# Mutating a nanobody against an EthD domain-containing protein

The target was an EthD domain-containing protein, possibly a single domain of it: MPLKLWISREEEAEIPNFKNHEEARKYFKERYGDAFQLSEPFKVDGEQVYSYMYIVDKEKFNEMQKYMEKHNTRLINAGDPETQGFMESYQSILIFEDGRLSITH

The starting binder was this nanobody: QVQLVESGGGLVQAGGSLRLSCAASGFRVGYNYMYWYRQAPGKEREWVAAILYDDSRTEYADSVKGRFTISRDNAKNTVYLQMNSLKPEDTAVYYCYVFRRRDYWGQGTQVTVSA

This is the structural model for those sequences.
Amino acid sequence: MPLKLWISREEEAEIPNFKNHEEARKYFKERYGDAFQLSEPFKVDGEQVYSYMYIVDKEKFNEMQKYMEKHNTRLINAGDPETQGFMESYQSILIFEDGRLSITH
Amino acid sequence: QVQLVESGGGLVQAGGSLRLSCAASGFRVGYNYMYWYRQAPGKEREWVAAILYDDSRTEYADSVKGRFTISRDNAKNTVYLQMNSLKPEDTAVYYCYVFRRRDYWGQGTQVTVSA
Repeated sequence: MPLKLWISREEEAEIPNFKNHEEARKYFKERYGDAFQLSEPFKVDGEQVYSYMYIVDKEKFNEMQKYMEKHNTRLINAGDPETQGFMESYQSILIFEDGRLSITH
Repeated sequence: QVQLVESGGGLVQAGGSLRLSCAASGFRVGYNYMYWYRQAPGKEREWVAAILYDDSRTEYADSVKGRFTISRDNAKNTVYLQMNSLKPEDTAVYYCYVFRRRDYWGQGTQVTVSA
């Protein structure tokens, strides 16, 4: 199987509503397995949010992880040619405490 | 439909301050990593600052640490760069940047710091 594709707007429209974060997490974990990984929880305007990565290019994603460890950073410098393809290697999925989603398209 | 519009640049004497604004549309700044970059004449575009969702997760290039502060106002969907203790070396066009499936850059705003 070639590289995975980002979740489309059409596919997102078919995702059920969730009652909380845990229900949503289980849905994505069951569907995408090891490609679905927690990056970090955070707060936006006092609201708890969980940031997940849907990894679509495992090799490039691993390169990105090595880069971040080597440079002791969580940030990808878009002007650095070494980082080409890094941010495309995964799709961001935010899950809110109440089960709402924000999927980057 | 993603759009970034910078403003607030200008001419300022060394030691002075400026506050840049980046008004965003087509997405929520609070749900994305937001960046400031700059490019001086004849030089490569370089990273300046980033904000990683919540305000406690900011990072800065060594050349600006302690002088520049990135922040945001989620209600106005706007990111700021407060620049203090400005030096002639800070002279550049400053760009707002976000990655959402692809790169999006603003048009840039000129900052000129005179001796």

The target site spanned strand residues including Glu40, Phe42, Val44, Leu94, Phe96 and Thr104, helical Met87 and Glu88, and loop residues including Trp6, Asp45, Arg74 to Gly79, and His105. Numbering is sequential along each chain and follows no antibody scheme.

All structures and effects were computed, not measured by experiment. Each mutant was compared with the parent sequence, meaning the best design up to that point.

## Tyr31→Glu

The binder's Tyr31, in CDR1, packed against target Leu94 and Phe96. Carrying Glu there, the binder was greatly impaired in predicted binding. It could not be placed reliably on the target, plausibly because a charged carboxylate is costly to bury against hydrophobic side chains.

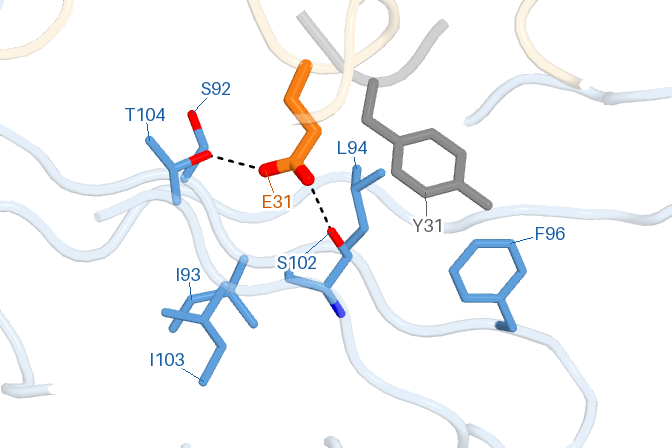
Tyr31→Glu near target Leu94 and Phe96, with the old side chain gray, the new one orange and target residues blue. Each close-up shows one of several predicted models, with close polar atoms joined by dashes; the description keeps to bonds found in a majority of the models.

## Tyr35→Ala

Tyr35, also in CDR1, only grazed target Leu75, Ile76 and Met87. Trimming it to Ala left the modelled hold on the target far looser, with no dependable pose. Such light contacts hardly explained the loss, though the ring may have supported neighbouring binder residues.

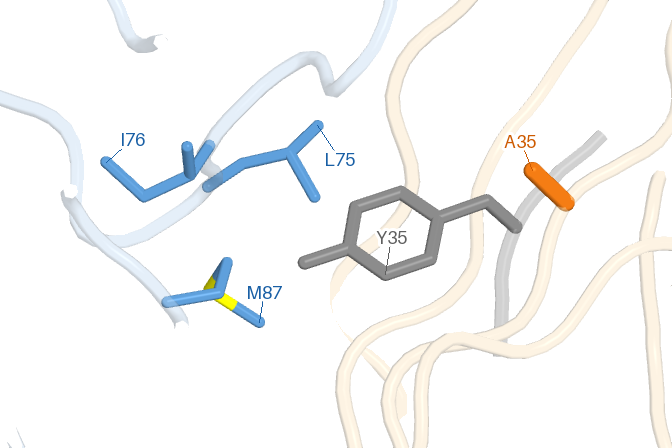
Tyr35→Ala near target Leu75, Ile76 and Met87.

## Arg57→Lys

In CDR2, Arg57 formed a salt bridge with target Glu40. For the Lys mutant, predicted affinity rose, and it became the parent sequence. Lys kept the positive charge and the bridge, while binder Tyr37 lost its hydrogen bond to target Asn77. The contacts did not account for the gain.

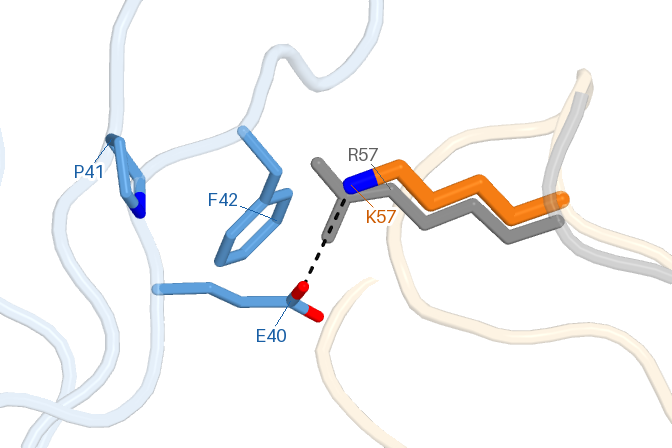
Arg57→Lys beside target Glu40 and Phe42.

## Tyr31→Met

In the new parent sequence, Tyr31 rested on target Val44 as well as Leu94 and Phe96. The Met mutant was predicted to bind much more weakly. No convincing pose emerged, suggesting that hydrophobicity alone was insufficient and that a slender, flexible chain fitted this patch poorly.

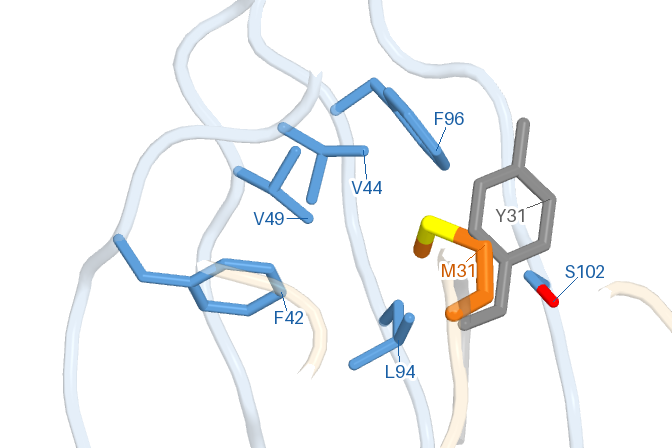
Tyr31→Met, laid onto the parent's pose, near target Val44, Leu94 and Phe96.

## Arg100→His

Arg100, in CDR3, packed against target Thr104. With His in its place, the complex was expected to be far less stable. Its arrangement became uncertain, perhaps because His is shorter than Arg and usually uncharged.

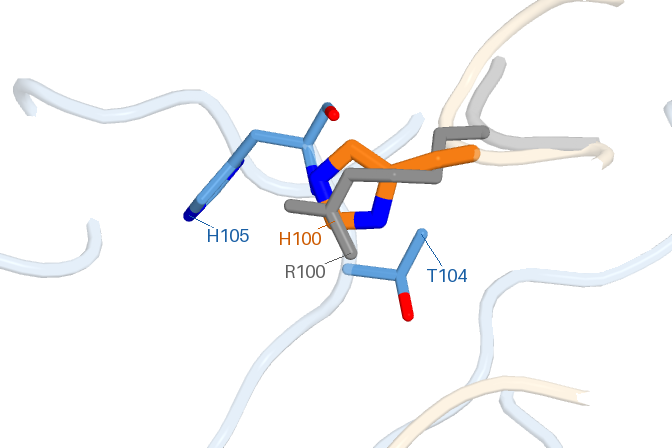
Arg100→His, laid onto the parent's pose, beside target Thr104 and His105.

## Tyr31→Thr

Thr replaced the Tyr31 ring that covered target Val44, Leu94 and Phe96. All told, this mutant bound far more weakly in the prediction. It lacked a reliable pose, and Thr was probably too short and polar to cover the patch.

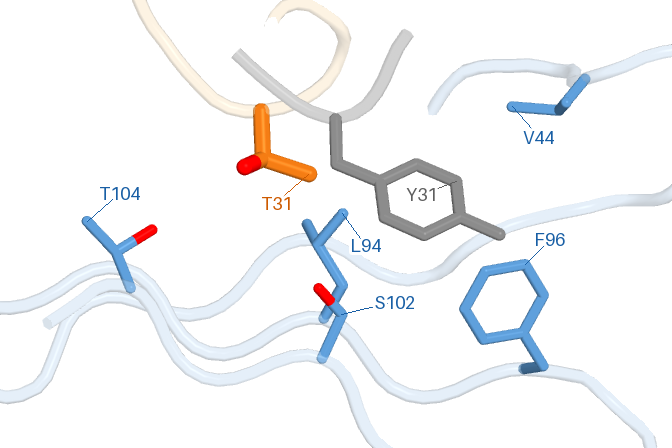
Tyr31→Thr near target Val44, Leu94 and Phe96.

## Tyr31→Arg

Arg was next to take Tyr31's place against target Val44, Leu94 and Phe96. Carrying it, the binder was severely impaired in computed binding and had no clear placement. Together with the Glu result, this suggested that the patch disfavored charge of either sign.

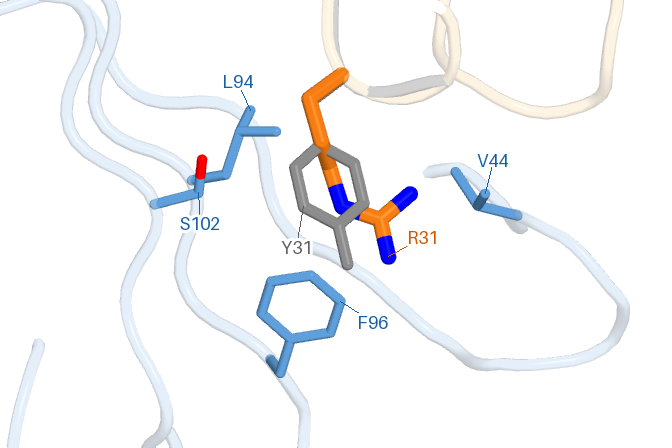
Tyr31→Arg, laid onto the parent's pose, near target Val44, Leu94 and Phe96.

## Asp54→Glu

Asp54, in CDR2, brushed target Phe42 and Lys43. Lengthening it to Glu left the predicted hold looser. Glu54 formed a salt bridge with target Arg74, but binder Lys57 lost its bridge to target Glu40, and binder Tyr53 stopped packing on target Ser51. The new pairing apparently cost more than it returned.

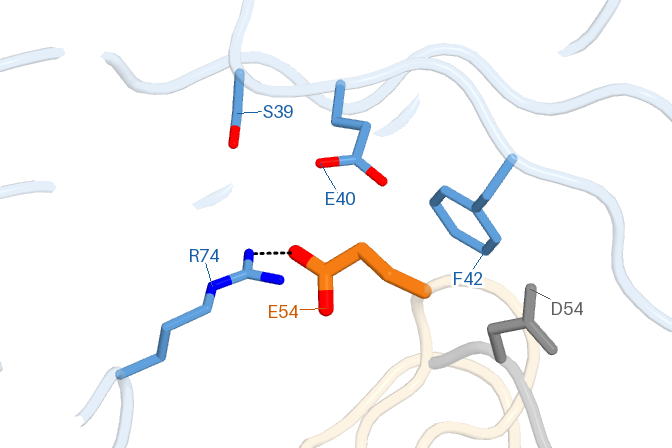
Asp54→Glu near target Glu40, Phe42 and Arg74, with the parent laid onto the mutant's pose.

## Arg101→Glu

Arg101, in CDR3, lay against target Trp6 and His105. For the Glu mutant, computed affinity fell steeply, and no trustworthy pose was found. Arg can lay its flat, positively charged tip on aromatic rings, an interaction Glu presumably could not replace.

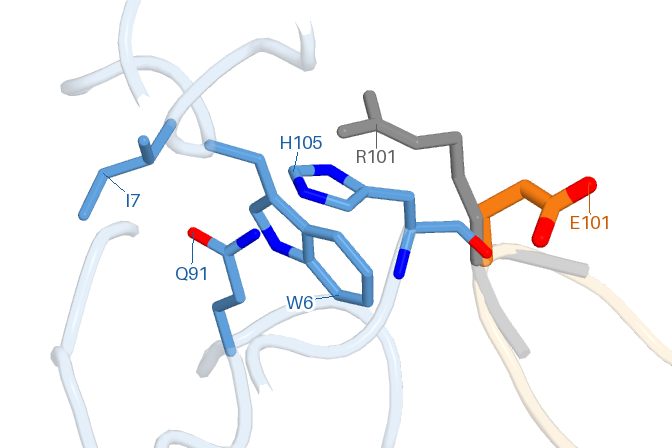
Arg101→Glu, laid onto the parent's pose, near target Trp6 and His105.

## Tyr31→Leu

Leu was substituted for Tyr31, which still contacted target Val44, Leu94 and Phe96. This mutant was predicted to bind more strongly and became the parent sequence. Leu31 kept those partners and added target Phe42. Binder Tyr53 gained packing on target Glu40, as did framework Asn74 on target Asp45. Leu's compact, branched shape may have seated better than either the Tyr ring or the unbranched Met.

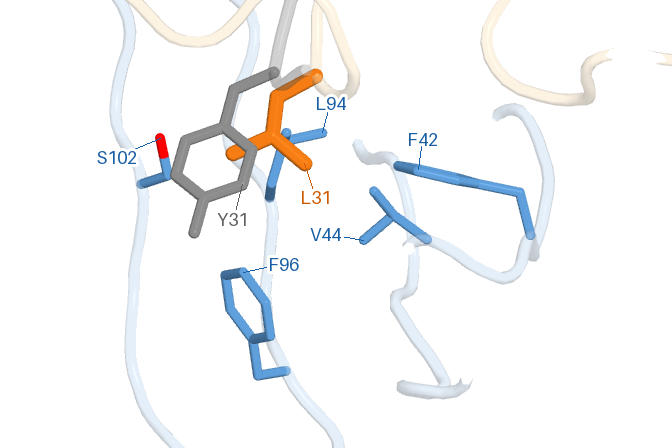
Tyr31→Leu among target Phe42, Val44, Leu94 and Phe96.

## Arg101→Ile

Ile replaced Arg101 against target Trp6 and His105. The modelled complex was much less stable, without a credible pose. Since a hydrophobic residue fared as badly as an acidic one, the position seemed to need Arg's reach, charge or flat tip.

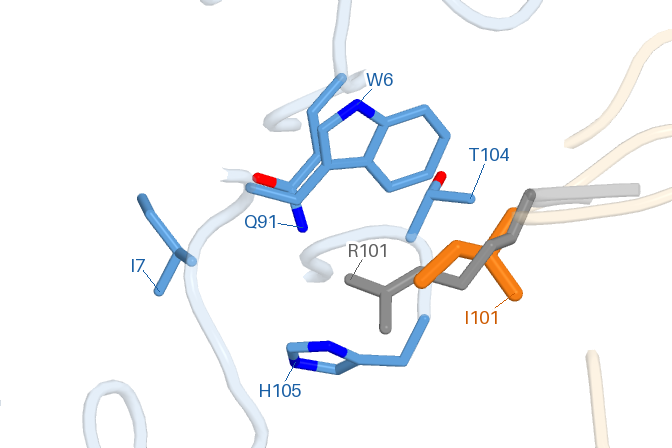
Arg101→Ile near target Trp6 and His105.

## Arg100→Asn

Arg100, still packed on target Thr104, was changed to Asn. Overall, the mutant was expected to bind far more weakly, and its placement was unreliable. A short, neutral amide probably could not reproduce Arg's packing.

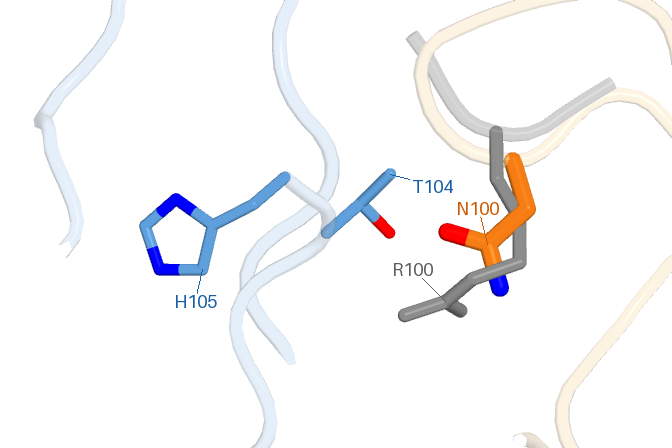
Arg100→Asn beside target Thr104 and His105.

## Arg100→Gln

Gln, one methylene longer than Asn, took over from Arg100 beside target Thr104. Predicted binding was greatly impaired, again with no settled pose. The extra length was apparently no substitute for Arg's full reach or charge.

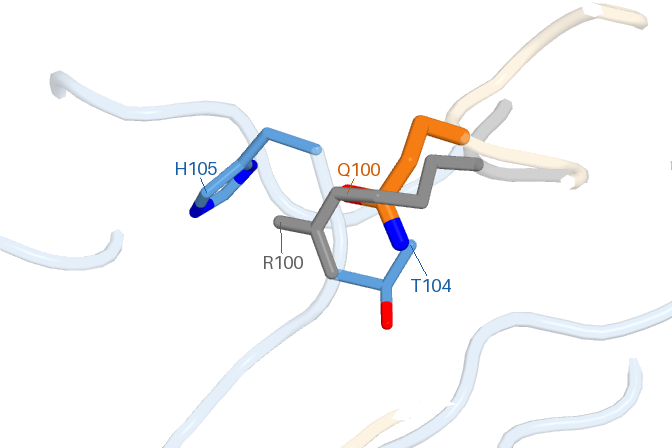
Arg100→Gln beside target Thr104 and His105.

## Arg100→Ser

Exchanging Arg100 for Ser put a much smaller residue by target Thr104. This left the computed hold far looser. Ser100 only skimmed target Thr104 and His105, and the interface rearranged. Binder Tyr53 gained a hydrogen bond to target Ser92 and packing on Leu94, while binder Phe99 reached target Trp6. However, binder Leu31 left target Phe42, and target Glu40 lost both its hydrogen bond with binder Tyr33 and its packing with Tyr53. Arg100 may therefore have helped position the whole binder.

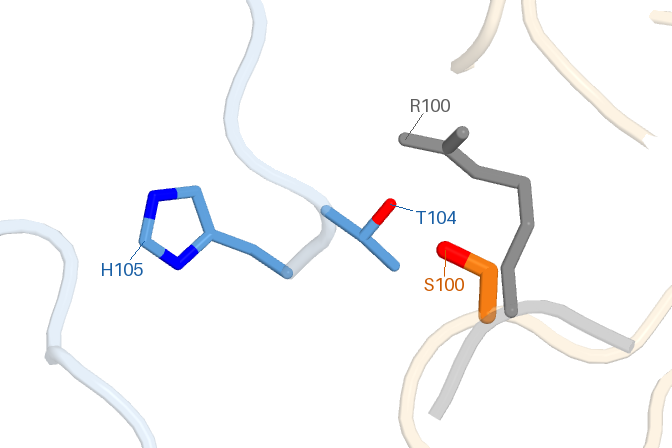
Arg100→Ser beside target Thr104 and His105.

## Leu31→Ser

The binder's Leu31 packed against target Phe42, Val44, Leu94 and Phe96. For the Ser mutant, predicted affinity fell sharply, and no firm pose remained. Like Thr, Ser likely offered too little nonpolar surface.

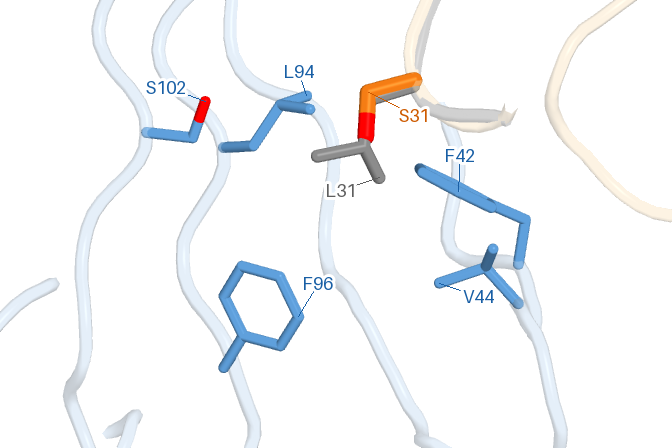
Leu31→Ser, laid onto the parent's pose, near target Phe42, Val44, Leu94 and Phe96.

## Asp103→His

Asp103, in CDR3, made no consistent contact with the target. The His mutant was predicted to bind more strongly and became the parent sequence. His103 hydrogen-bonded to target Glu88, and binder Tyr53 gained a hydrogen bond to target Ser51. Replacing an acid with a hydrogen-bond donor near Glu88 plausibly turned repulsion into attraction.

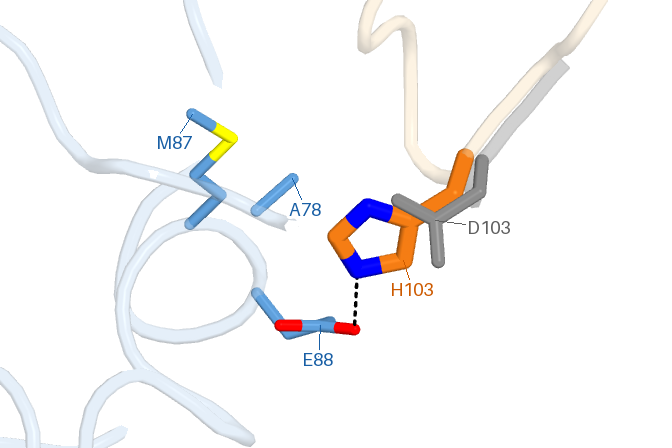
Asp103→His near target Ala78, Met87 and Glu88.

## Asp54→Val

Asp54 had no persistent target contact in this parent sequence. With Val there, the complex was expected to be less stable. Val54 packed on target Glu40 and Phe42, but binder Lys57 lost its salt bridge to Glu40, and framework Trp105 came off target Ala78. Both Glu and Val at position 54 cost that bridge, so Asp may have helped arrange CDR2 for it.

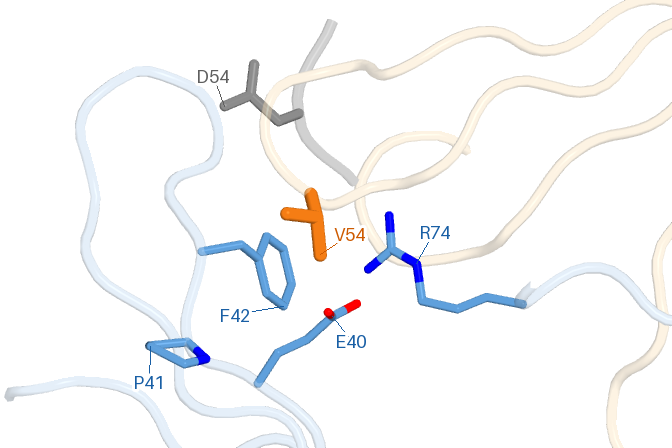
Asp54→Val near target Glu40, Phe42 and Arg74.

## The resulting design

The best design carried Arg57→Lys, Tyr31→Leu and Asp103→His: QVQLVESGGGLVQAGGSLRLSCAASGFRVGLNYMYWYRQAPGKEREWVAAILYDDSKTEYADSVKGRFTISRDNAKNTVYLQMNSLKPEDTAVYYCYVFRRRHYWGQGTQVTVSA

It was predicted to bind far better than the starting nanobody, although confidence in its interface was only moderate.

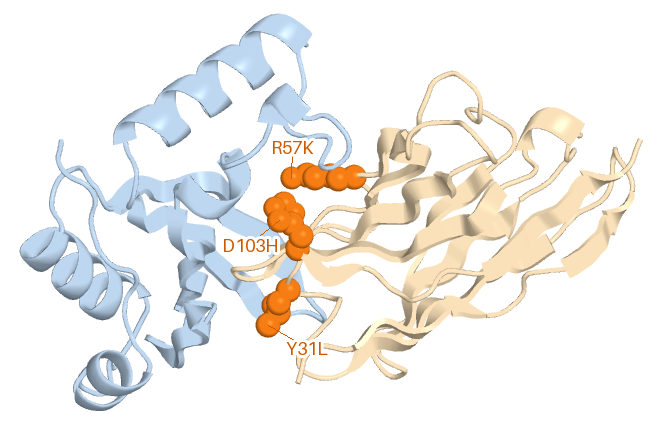
The whole final complex, with the target pale blue, the binder pale orange and side chains that differ from the start as orange spheres.

## What this target wants from a binder

The predictions favored Leu at binder position 31, against the hydrophobic patch of target Phe42, Val44, Leu94 and Phe96. Tyr was workable there, whereas charged residues, small polar ones and even Met fared badly.

They also favored complementing the target's acids, with binder Lys57 at Glu40 and binder His103 at Glu88. In CDR3, Arg100 against target Thr104 and Arg101 against target Trp6 and His105 tolerated none of the replacements tried.

Further modelled support came from binder Trp47 on target Leu75, binder Tyr97 and Phe99 around target Met87, and binder Arg28 and Asn74 at target Asp45, though these positions were never varied.

Finally, the predictions argued against trimming binder Tyr35 or replacing Asp54, little as either touched the target. New contacts at position 54 were a poor trade when the salt bridge to target Glu40 was lost.